Target, a bacterial DUF86 domain-containing protein: MSRSLKLYLEDILNSIRKIKSYTNQMTQAELSEDELKFDAVVYNLQIIGEATKNIPEDIRDRQIHIEWKKIIALRNIITHAYFSIDDEIVWDIIQTKLDPLKTCIELILKTENLEDNNEL

Starting design, an 85-residue minibinder: QSLAEKVQGGFDWGGSPDAEAVFYAGIILDMPDDDEEITDEDLDEMIEELEEMMRNLSDSEKGRAYRKMLEVAREKVKRIRRRRQ

This is the structural model for those sequences.
């Protein structure tokens, strides 16, 4: 259980890191025009949604400032509305939702004693 | 207050009617089929809200794709509702 949880949490952090790297110093218009980067961002949002579903609900419920159901819904939106997701939605997620999520996931890793420097 | 308002509370993910509809449908599609905390009244409200959201979708290629997703969500809710009868 705890090893699986650590892997899901790390998947989320890695996907956030990738999205921020891909979109560094870009404007919304530049991202919308770069089909390759846009697709890579959407792919990583899907990974975030899928991995988030695997976080136990009792752990998610302790972090009420994160809209977990909407994050999880990203996987369904991407799957069912293939490439129809508005670029404004994607941009808003990048600009406003990823940093709070990252902070929350880092806190969960610490609280659940899953950080890398645990040499027991 | 409606289920749509509960889902929207504190939520600012795009802000358009199309965005609100797809996130609502996406949440429903992740809903467990056997969640006993969801009442029959909640299911009836979900169907009503999905139908209203479909009426308000844009008449564009994206709006048509979103309509298909909302229809899938509505059929899921209807299926759950029938099983409880």
């Amino acid at each position: 259980m705890s090893r699986s949880l650590k892997l899901y949490l790390e998947d989320i952090l890695n996907s956030i890191r990738k999205i921020k790297s891909y979109t560094n110093q870009m404007t919304q218009a530049e991202l919308s025009e770069d089909e390759l980067k846009f697709d890579a961002v959407v792919y990583n949002l899907q990974i975030i949604g899928e991995a988030t579903k695997n976080i136990p609900e009792d752990i998610r419920d302790r972090q009420i400032h994160i809209e977990w159901k909407k994050i999880i819904a990203l996987r369904n939106i991407i799957t069912h509305a293939y490439f129809s997701i508005d670029d404004e939605i994607v941009w808003d997620i990048i600009q406003t939702k990823l940093d709070p999520l990252k902070t929350c996931i880092e806190l969960i890793l610490k609280t659940e004693n899953l950080e890398d420097n645990n040499e027991l | 207050q409606s289920l749509a308002e509960k889902v929207q509370g504190g939520f600012d993910w795009g802000g358009s009617p199309d965005a609100e509809a797809v996130f609502y449908a996406g949440i429903i599609l992740d809903m467990p089929d056997d969640d006993e905390e969801i009442t029959d009244e909640d299911l009836d409200e979900m169907i009503e809200e999905l139908e209203e959201m479909m009426r308000n979708l844009s008449d564009s290629e994206k709006g048509r794709a979103y309509r298909k997703m909302l229809e899938v969500a509505r059929e899921k809710v209807k299926r759950i509702r029938r099983r409880r009868q």

The site was a mostly helical surface running from target Glu67 to Lys97, together with target Lys53. It mixed hydrophobic side chains, such as Leu74, Ile77 and Ile89, with polar and charged ones. The binder met it with a loop (Phe11, Trp13), helix 2 (Ala19, Phe23, Gly26, Ile27, Leu29, Asp30) and helix 4 (Lys62, Tyr66, Met69). All structures and binding outcomes were computational predictions, and none was measured by experiment. Each swap was made in the binder and judged against the baseline, the best design up to that point.

With Asp30Ser, the modeled complex seemed about as tightly bound as before. Asp30 had formed a salt bridge with target Lys53 and rested against target Ile72. Serine gave up both and hydrogen-bonded to target Asn76, which lost its bond to the backbone of binder Gly26, while binder Ile27 picked up target Lys70. The gains and losses may have canceled, and the starting design remained the baseline.

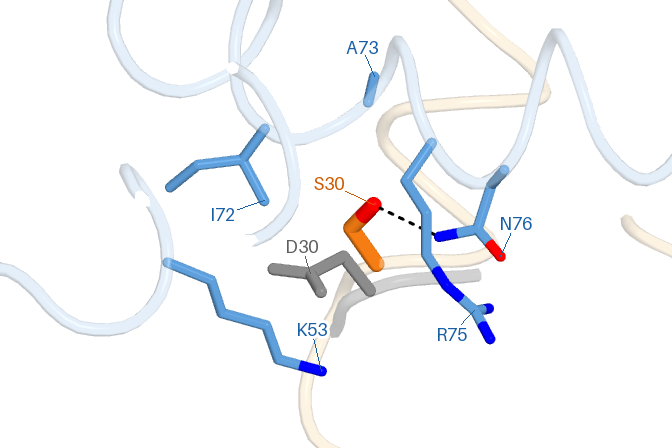
Asp30Ser near target Lys53, Ile72 and Asn76, with the old side chain in gray, the new one in orange and target residues in blue. Here and below, any dashes link polar atoms that lie close in one sampled model; the text counts only contacts that most of the models share.

Checked Gln8Leu in silico; it looked like an upgrade in predicted binding. Gln8, in helix 1, had only grazed target Lys70. Leucine settled against that lysine and added a backbone hydrogen bond to it. Lysine has a long hydrocarbon stem beneath its charged tip, which probably suited leucine better than a polar amide. Leu8 entered the baseline.

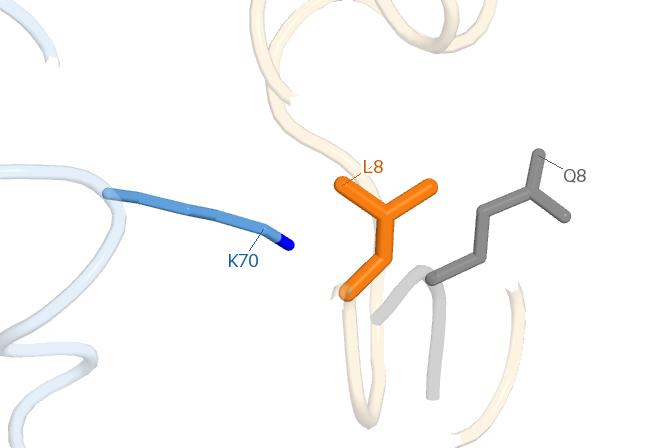
Gln8Leu beside target Lys70.

For the Ala19Leu variant, the predicted strength of binding shrank. Ala19 had sat snugly against target Ile89, whereas the larger leucine hardly met it. Binder Tyr66 also lost its hydrogen bond to the backbone of target Asp86. The extra bulk may have nudged helix 2 out of place and disturbed the neighboring contacts, so that a more hydrophobic residue made a poorer fit. Alanine stayed.

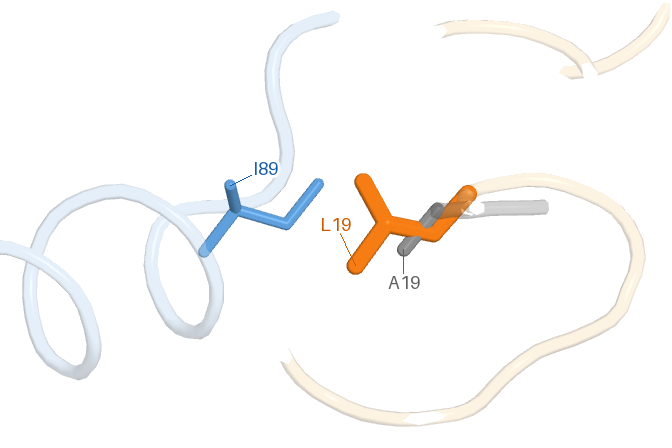
Ala19Leu beside target Ile89.

The Trp13Ser variant was a drop, predicted to bind the target worse. In the baseline, Trp13 reached from its loop to lie against target Glu67, Lys70, Ile71, Ile93 and Lys97, and it hydrogen-bonded to Glu67. Serine kept only a glancing contact with Lys70. The likely cost was the loss of the broad indole ring, which can cover isoleucines and lysine stems while also donating a hydrogen bond.

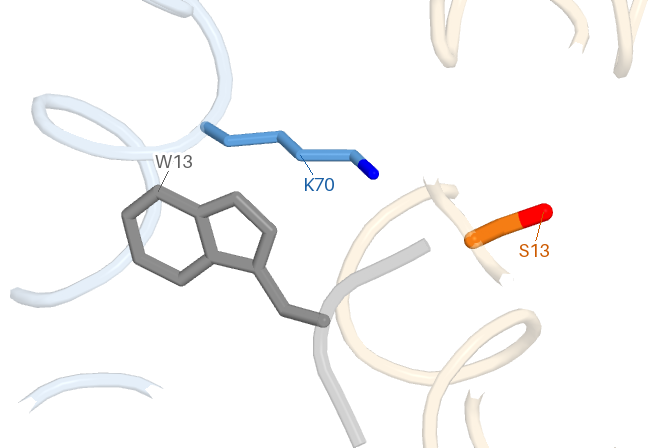
Trp13Ser near target Lys70, with the old binder laid onto the new pose.

Relative to the baseline, computed binding for Gly26Ser deteriorated sharply. Gly26 had made a backbone hydrogen bond to target Asn76, a sign of how close helix 2 ran to the target. The serine variant could not be placed reliably, so its contacts were unknown. Glycine is usually a poor helix former, but here there may have been no room for even a small side chain. The baseline was unchanged.

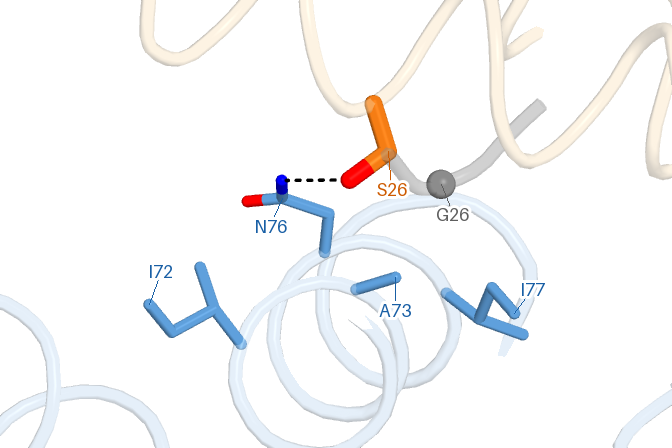
Gly26Ser with target Ile72, Ala73, Asn76 and Ile77.

The modeled interface after Phe23Trp was plausibly less stable. Phe23, in helix 2, had nestled among target Lys70, Leu74, Ile77 and Ile89. Tryptophan kept those partners and reached target Ile93, while binder Phe11 gained packing and a backbone hydrogen bond with target Glu67. These added contacts did not explain the decline, though the larger ring may have fitted with some strain. Phe23 was retained.

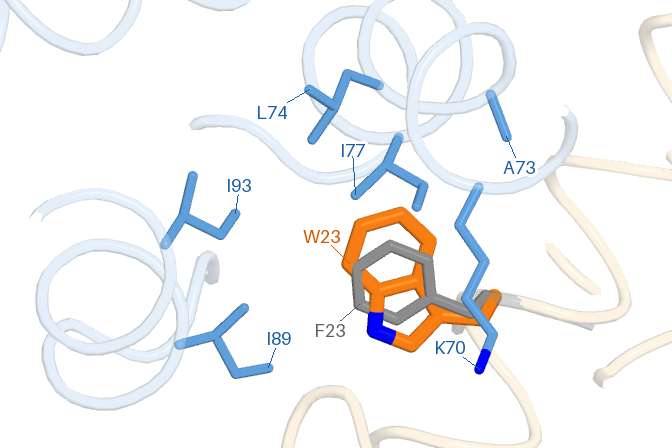
Phe23Trp among target Lys70, Leu74, Ile77, Ile89 and Ile93.

With Gly26Tyr, the complex was predicted to be far more loosely bound, and the swap was discarded. Where glycine had brought the backbone within hydrogen-bonding reach of target Asn76, tyrosine left no trustworthy arrangement of the two proteins. A small side chain and a large one had now fared similarly, which supported the idea that this position lacked space.

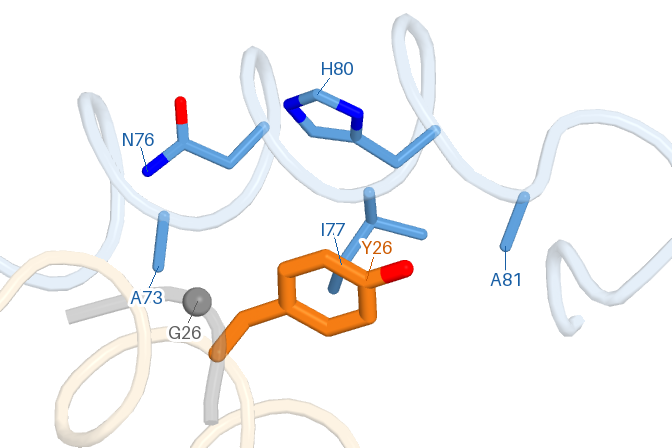
Gly26Tyr with target Ala73, Asn76, Ile77, His80 and Ala81.

Checked Ile27Val in silico; it looked like a downgrade in expected binding. Both residues leaned on target Lys69 from helix 2, so the contacts offered no clear explanation. Valine is one carbon smaller and may have covered less of the lysine stem. The baseline kept isoleucine.

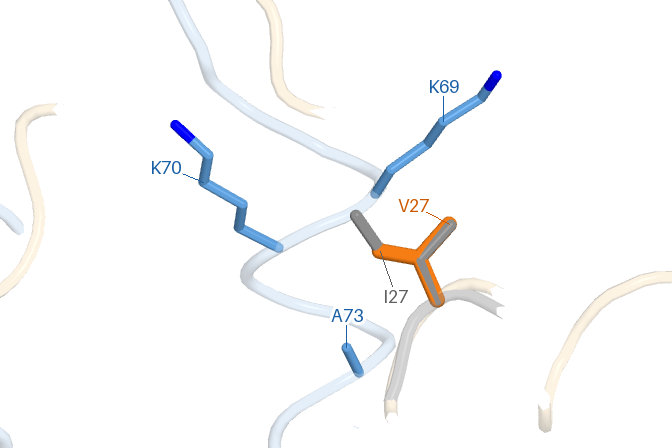
Ile27Val near target Lys69, Lys70 and Ala73.

For the Trp13Glu variant, the computed strength of binding fell. Glutamate held no lasting contact with the target, giving up both the packing of the tryptophan and its hydrogen bond. Target Lys70 and Lys97 might have seemed natural partners for an acid, but a carboxylate is poorly suited to covering target Ile71 and Ile93, and target Glu67 could have repelled it. The swap was not carried forward.

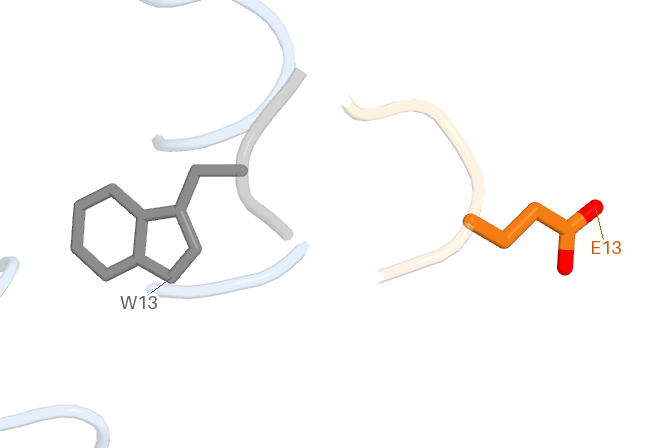
Trp13Glu, with the old binder laid onto the new pose and no target residue near enough to be drawn.

The Trp13Tyr variant was set aside, since it was expected to bind the target worse. Tyrosine still lay against target Lys70 and Lys97 but lost target Ile71, Ile93 and Glu67. A contact gained between binder Phe11 and target Glu67 did not make up the difference. Taken with serine and glutamate, this suggested that the site favored the full size and shape of an indole over an aromatic ring as such.

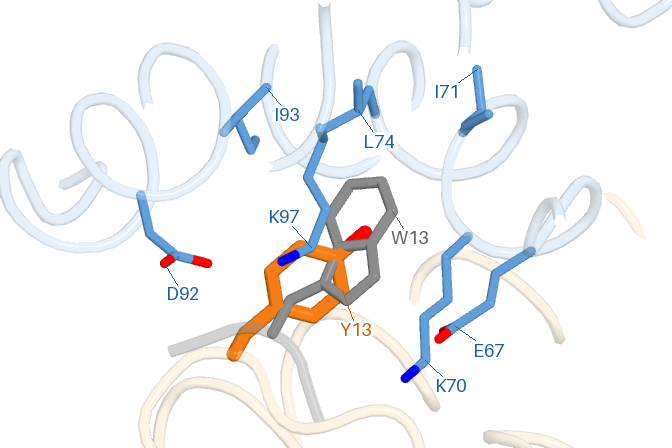
Trp13Tyr among target Glu67, Lys70, Ile71, Ile93 and Lys97.

For Leu29Asn, predicted binding deteriorated greatly relative to the baseline. Leu29, in helix 2, had rested against target Asn76 and His80, and with asparagine no dependable binding geometry emerged. Although both target residues are polar, the faces of an amide and an imidazole can pack well against hydrocarbon. Asparagine probably lost that fit and, as a weaker helix former, may also have unsettled the helix. Leucine stayed.

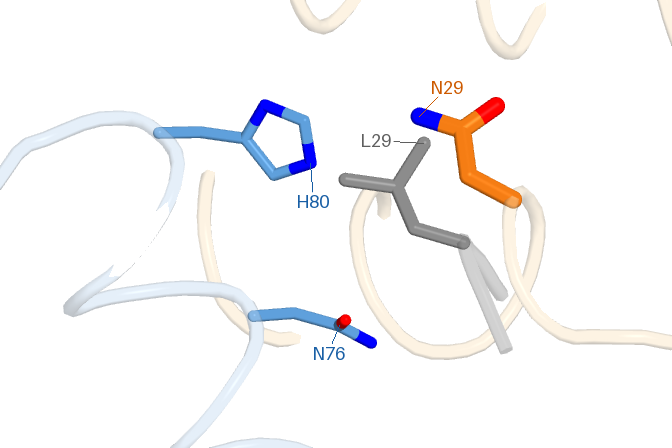
Leu29Asn beside target Asn76 and His80.

The interface after Phe23Ile was predicted to be much less stable, and the baseline stood. Phenylalanine had spanned target Lys70, Leu74, Ile77 and Ile89, but the placement of the isoleucine variant was too uncertain to read contacts from. Hydrophobicity alone appeared insufficient, perhaps because a short, branched side chain could not reach across the patch as the flat ring did.

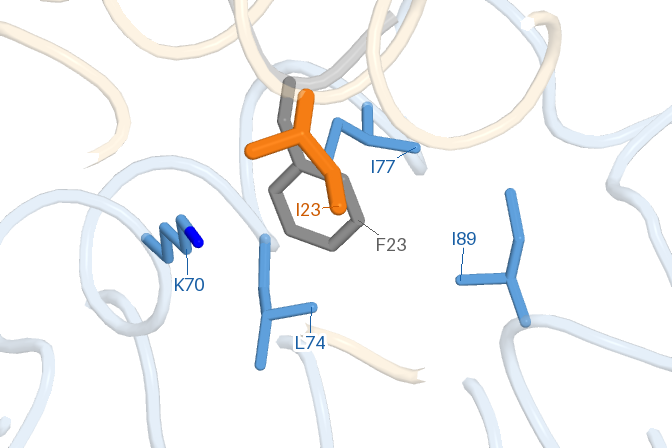
Phe23Ile among target Lys70, Leu74, Ile77 and Ile89.

With Lys62Gln, the modeled complex seemed about as tightly bound as the baseline. Lys62, in helix 4, had touched the target loop at Ser84 and Asp86, though the salt bridge to Asp86 seen in the starting design was absent from this baseline. Glutamine lost Asp86 but stayed against Ser84 and hydrogen-bonded to its backbone, and binder Phe11 gained contact with target Glu67. One long polar side chain apparently served as well as the other, and Lys62 remained.

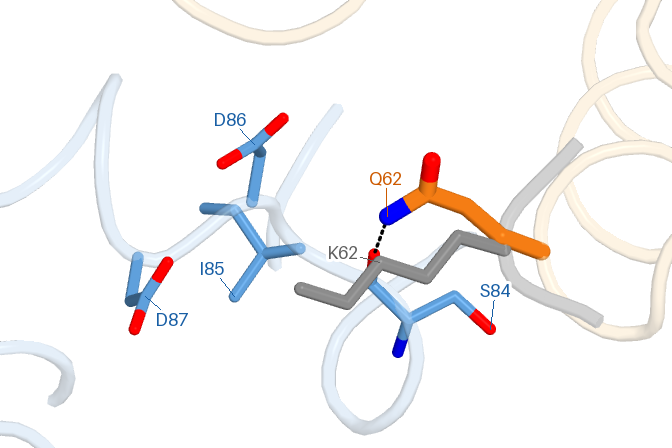
Lys62Gln near target Ser84, Ile85, Asp86 and Asp87.

Checked Phe23Leu in silico; it looked like a severe downgrade in predicted binding and was dropped. The ring that had covered target Leu74, Ile77 and Ile89 was gone, and the binder found no convincing position on the target. Leucine is a good helix former, so poor helix propensity was an unlikely common cause for the results here. With tryptophan worse and both aliphatic residues far worse, the patch seemed to prefer a ring the size of phenylalanine's.

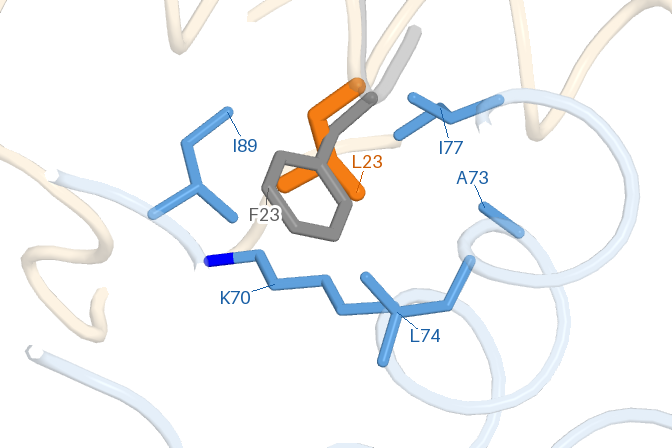
Phe23Leu among target Lys70, Ala73, Leu74, Ile77 and Ile89.

For the Asp12Ser variant, the predicted strength of binding grew. Both residues merely brushed target Lys70 from the loop, so the local contacts did not account for the gain. Farther off, binder Lys62 regained its salt bridge with target Asp86. Removing a charge next to binder Trp13 may have let the loop, and the binder with it, settle differently. Ser12 joined Leu8 in the baseline.

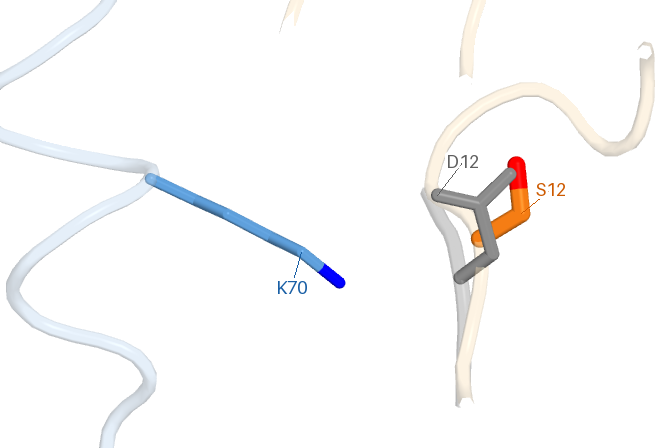
Asp12Ser beside target Lys70.

The Phe11Asn variant was a keeper, predicted to bind the target better. In this baseline Phe11 engaged the target only through a backbone hydrogen bond to Lys70, and asparagine preserved it. Elsewhere, binder Tyr66 gained contact with target Ile85. The contacts at the swap left the cause open, but a polar residue that is comfortable in turns may have suited the loop better than an underused hydrophobic ring. Asn11 was carried forward.

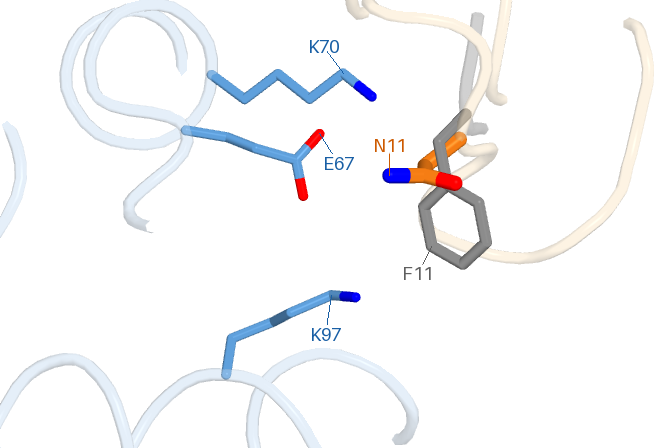
Phe11Asn near target Glu67, Lys70 and Lys97.

Relative to that baseline, computed binding for Leu8Ala deteriorated. Leucine's packing and backbone hydrogen bond with target Lys70 gave way to faint contacts with target Glu67 and Lys70. Since both small alanine and polar glutamine ranked below leucine, the position probably benefited from length and hydrophobicity together. Leu8 was retained.

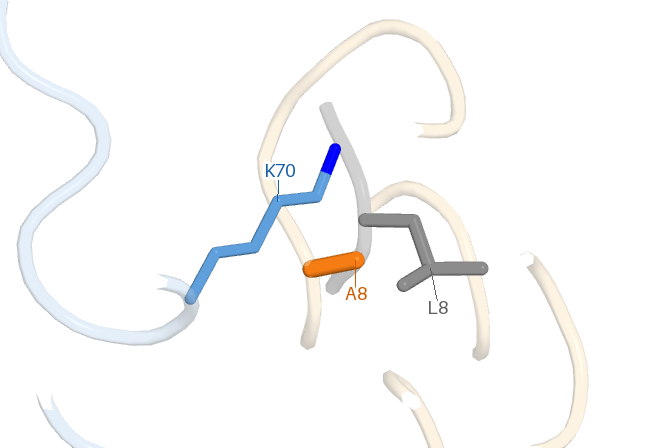
Leu8Ala beside target Lys70.

The best design overall carried Gln8Leu, Phe11Asn and Asp12Ser. It was predicted to bind far better than the starting design, and its interface was modeled with confidence.

Final design: QSLAEKVLGGNSWGGSPDAEAVFYAGIILDMPDDDEEITDEDLDEMIEELEEMMRNLSDSEKGRAYRKMLEVAREKVKRIRRRRQ

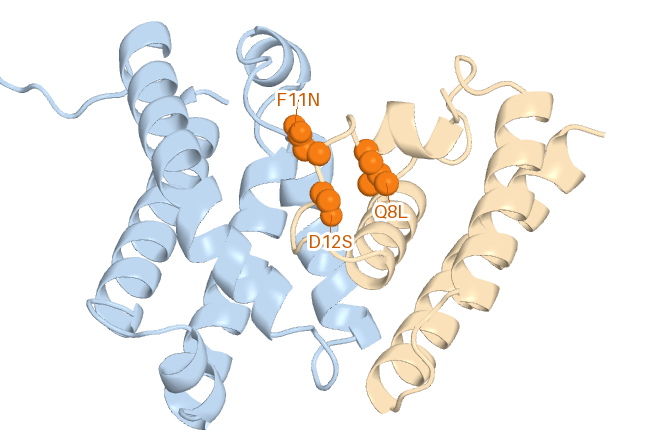
The whole final complex, with the target in pale blue, the binder in pale orange and the side chains changed by Gln8Leu, Phe11Asn and Asp12Ser as orange spheres.

The predictions favored a binder whose helix 2 fitted closely against this target. That meant phenylalanine at binder position 23 over target Leu74, Ile77 and Ile89, glycine at 26 beside target Asn76, and leucine at 29 against target Asn76 and His80. The largest predicted losses came from an aliphatic residue at 23, either side chain tried at 26, and asparagine at 29. Size mattered in both directions, as enlarging binder Ala19 or Phe23 and trimming binder Ile27 were all disfavored.

Around target Lys70, the predictions favored tryptophan at binder position 13, reaching to target Ile71 and Ile93, and a sizable hydrophobic residue such as leucine at 8, with smaller side chains best avoided at both. Binder loop positions 11 and 12 did better with the small, neutral, polar asparagine and serine. Binder Tyr66 and Met69 supplied further contacts from helix 4 but were never varied. The charged binder residues Asp30 and Lys62 each tolerated a neutral, hydrogen-bonding replacement, so predicted binding appeared to depend less on those charges than on closely matched shape and hydrophobic packing.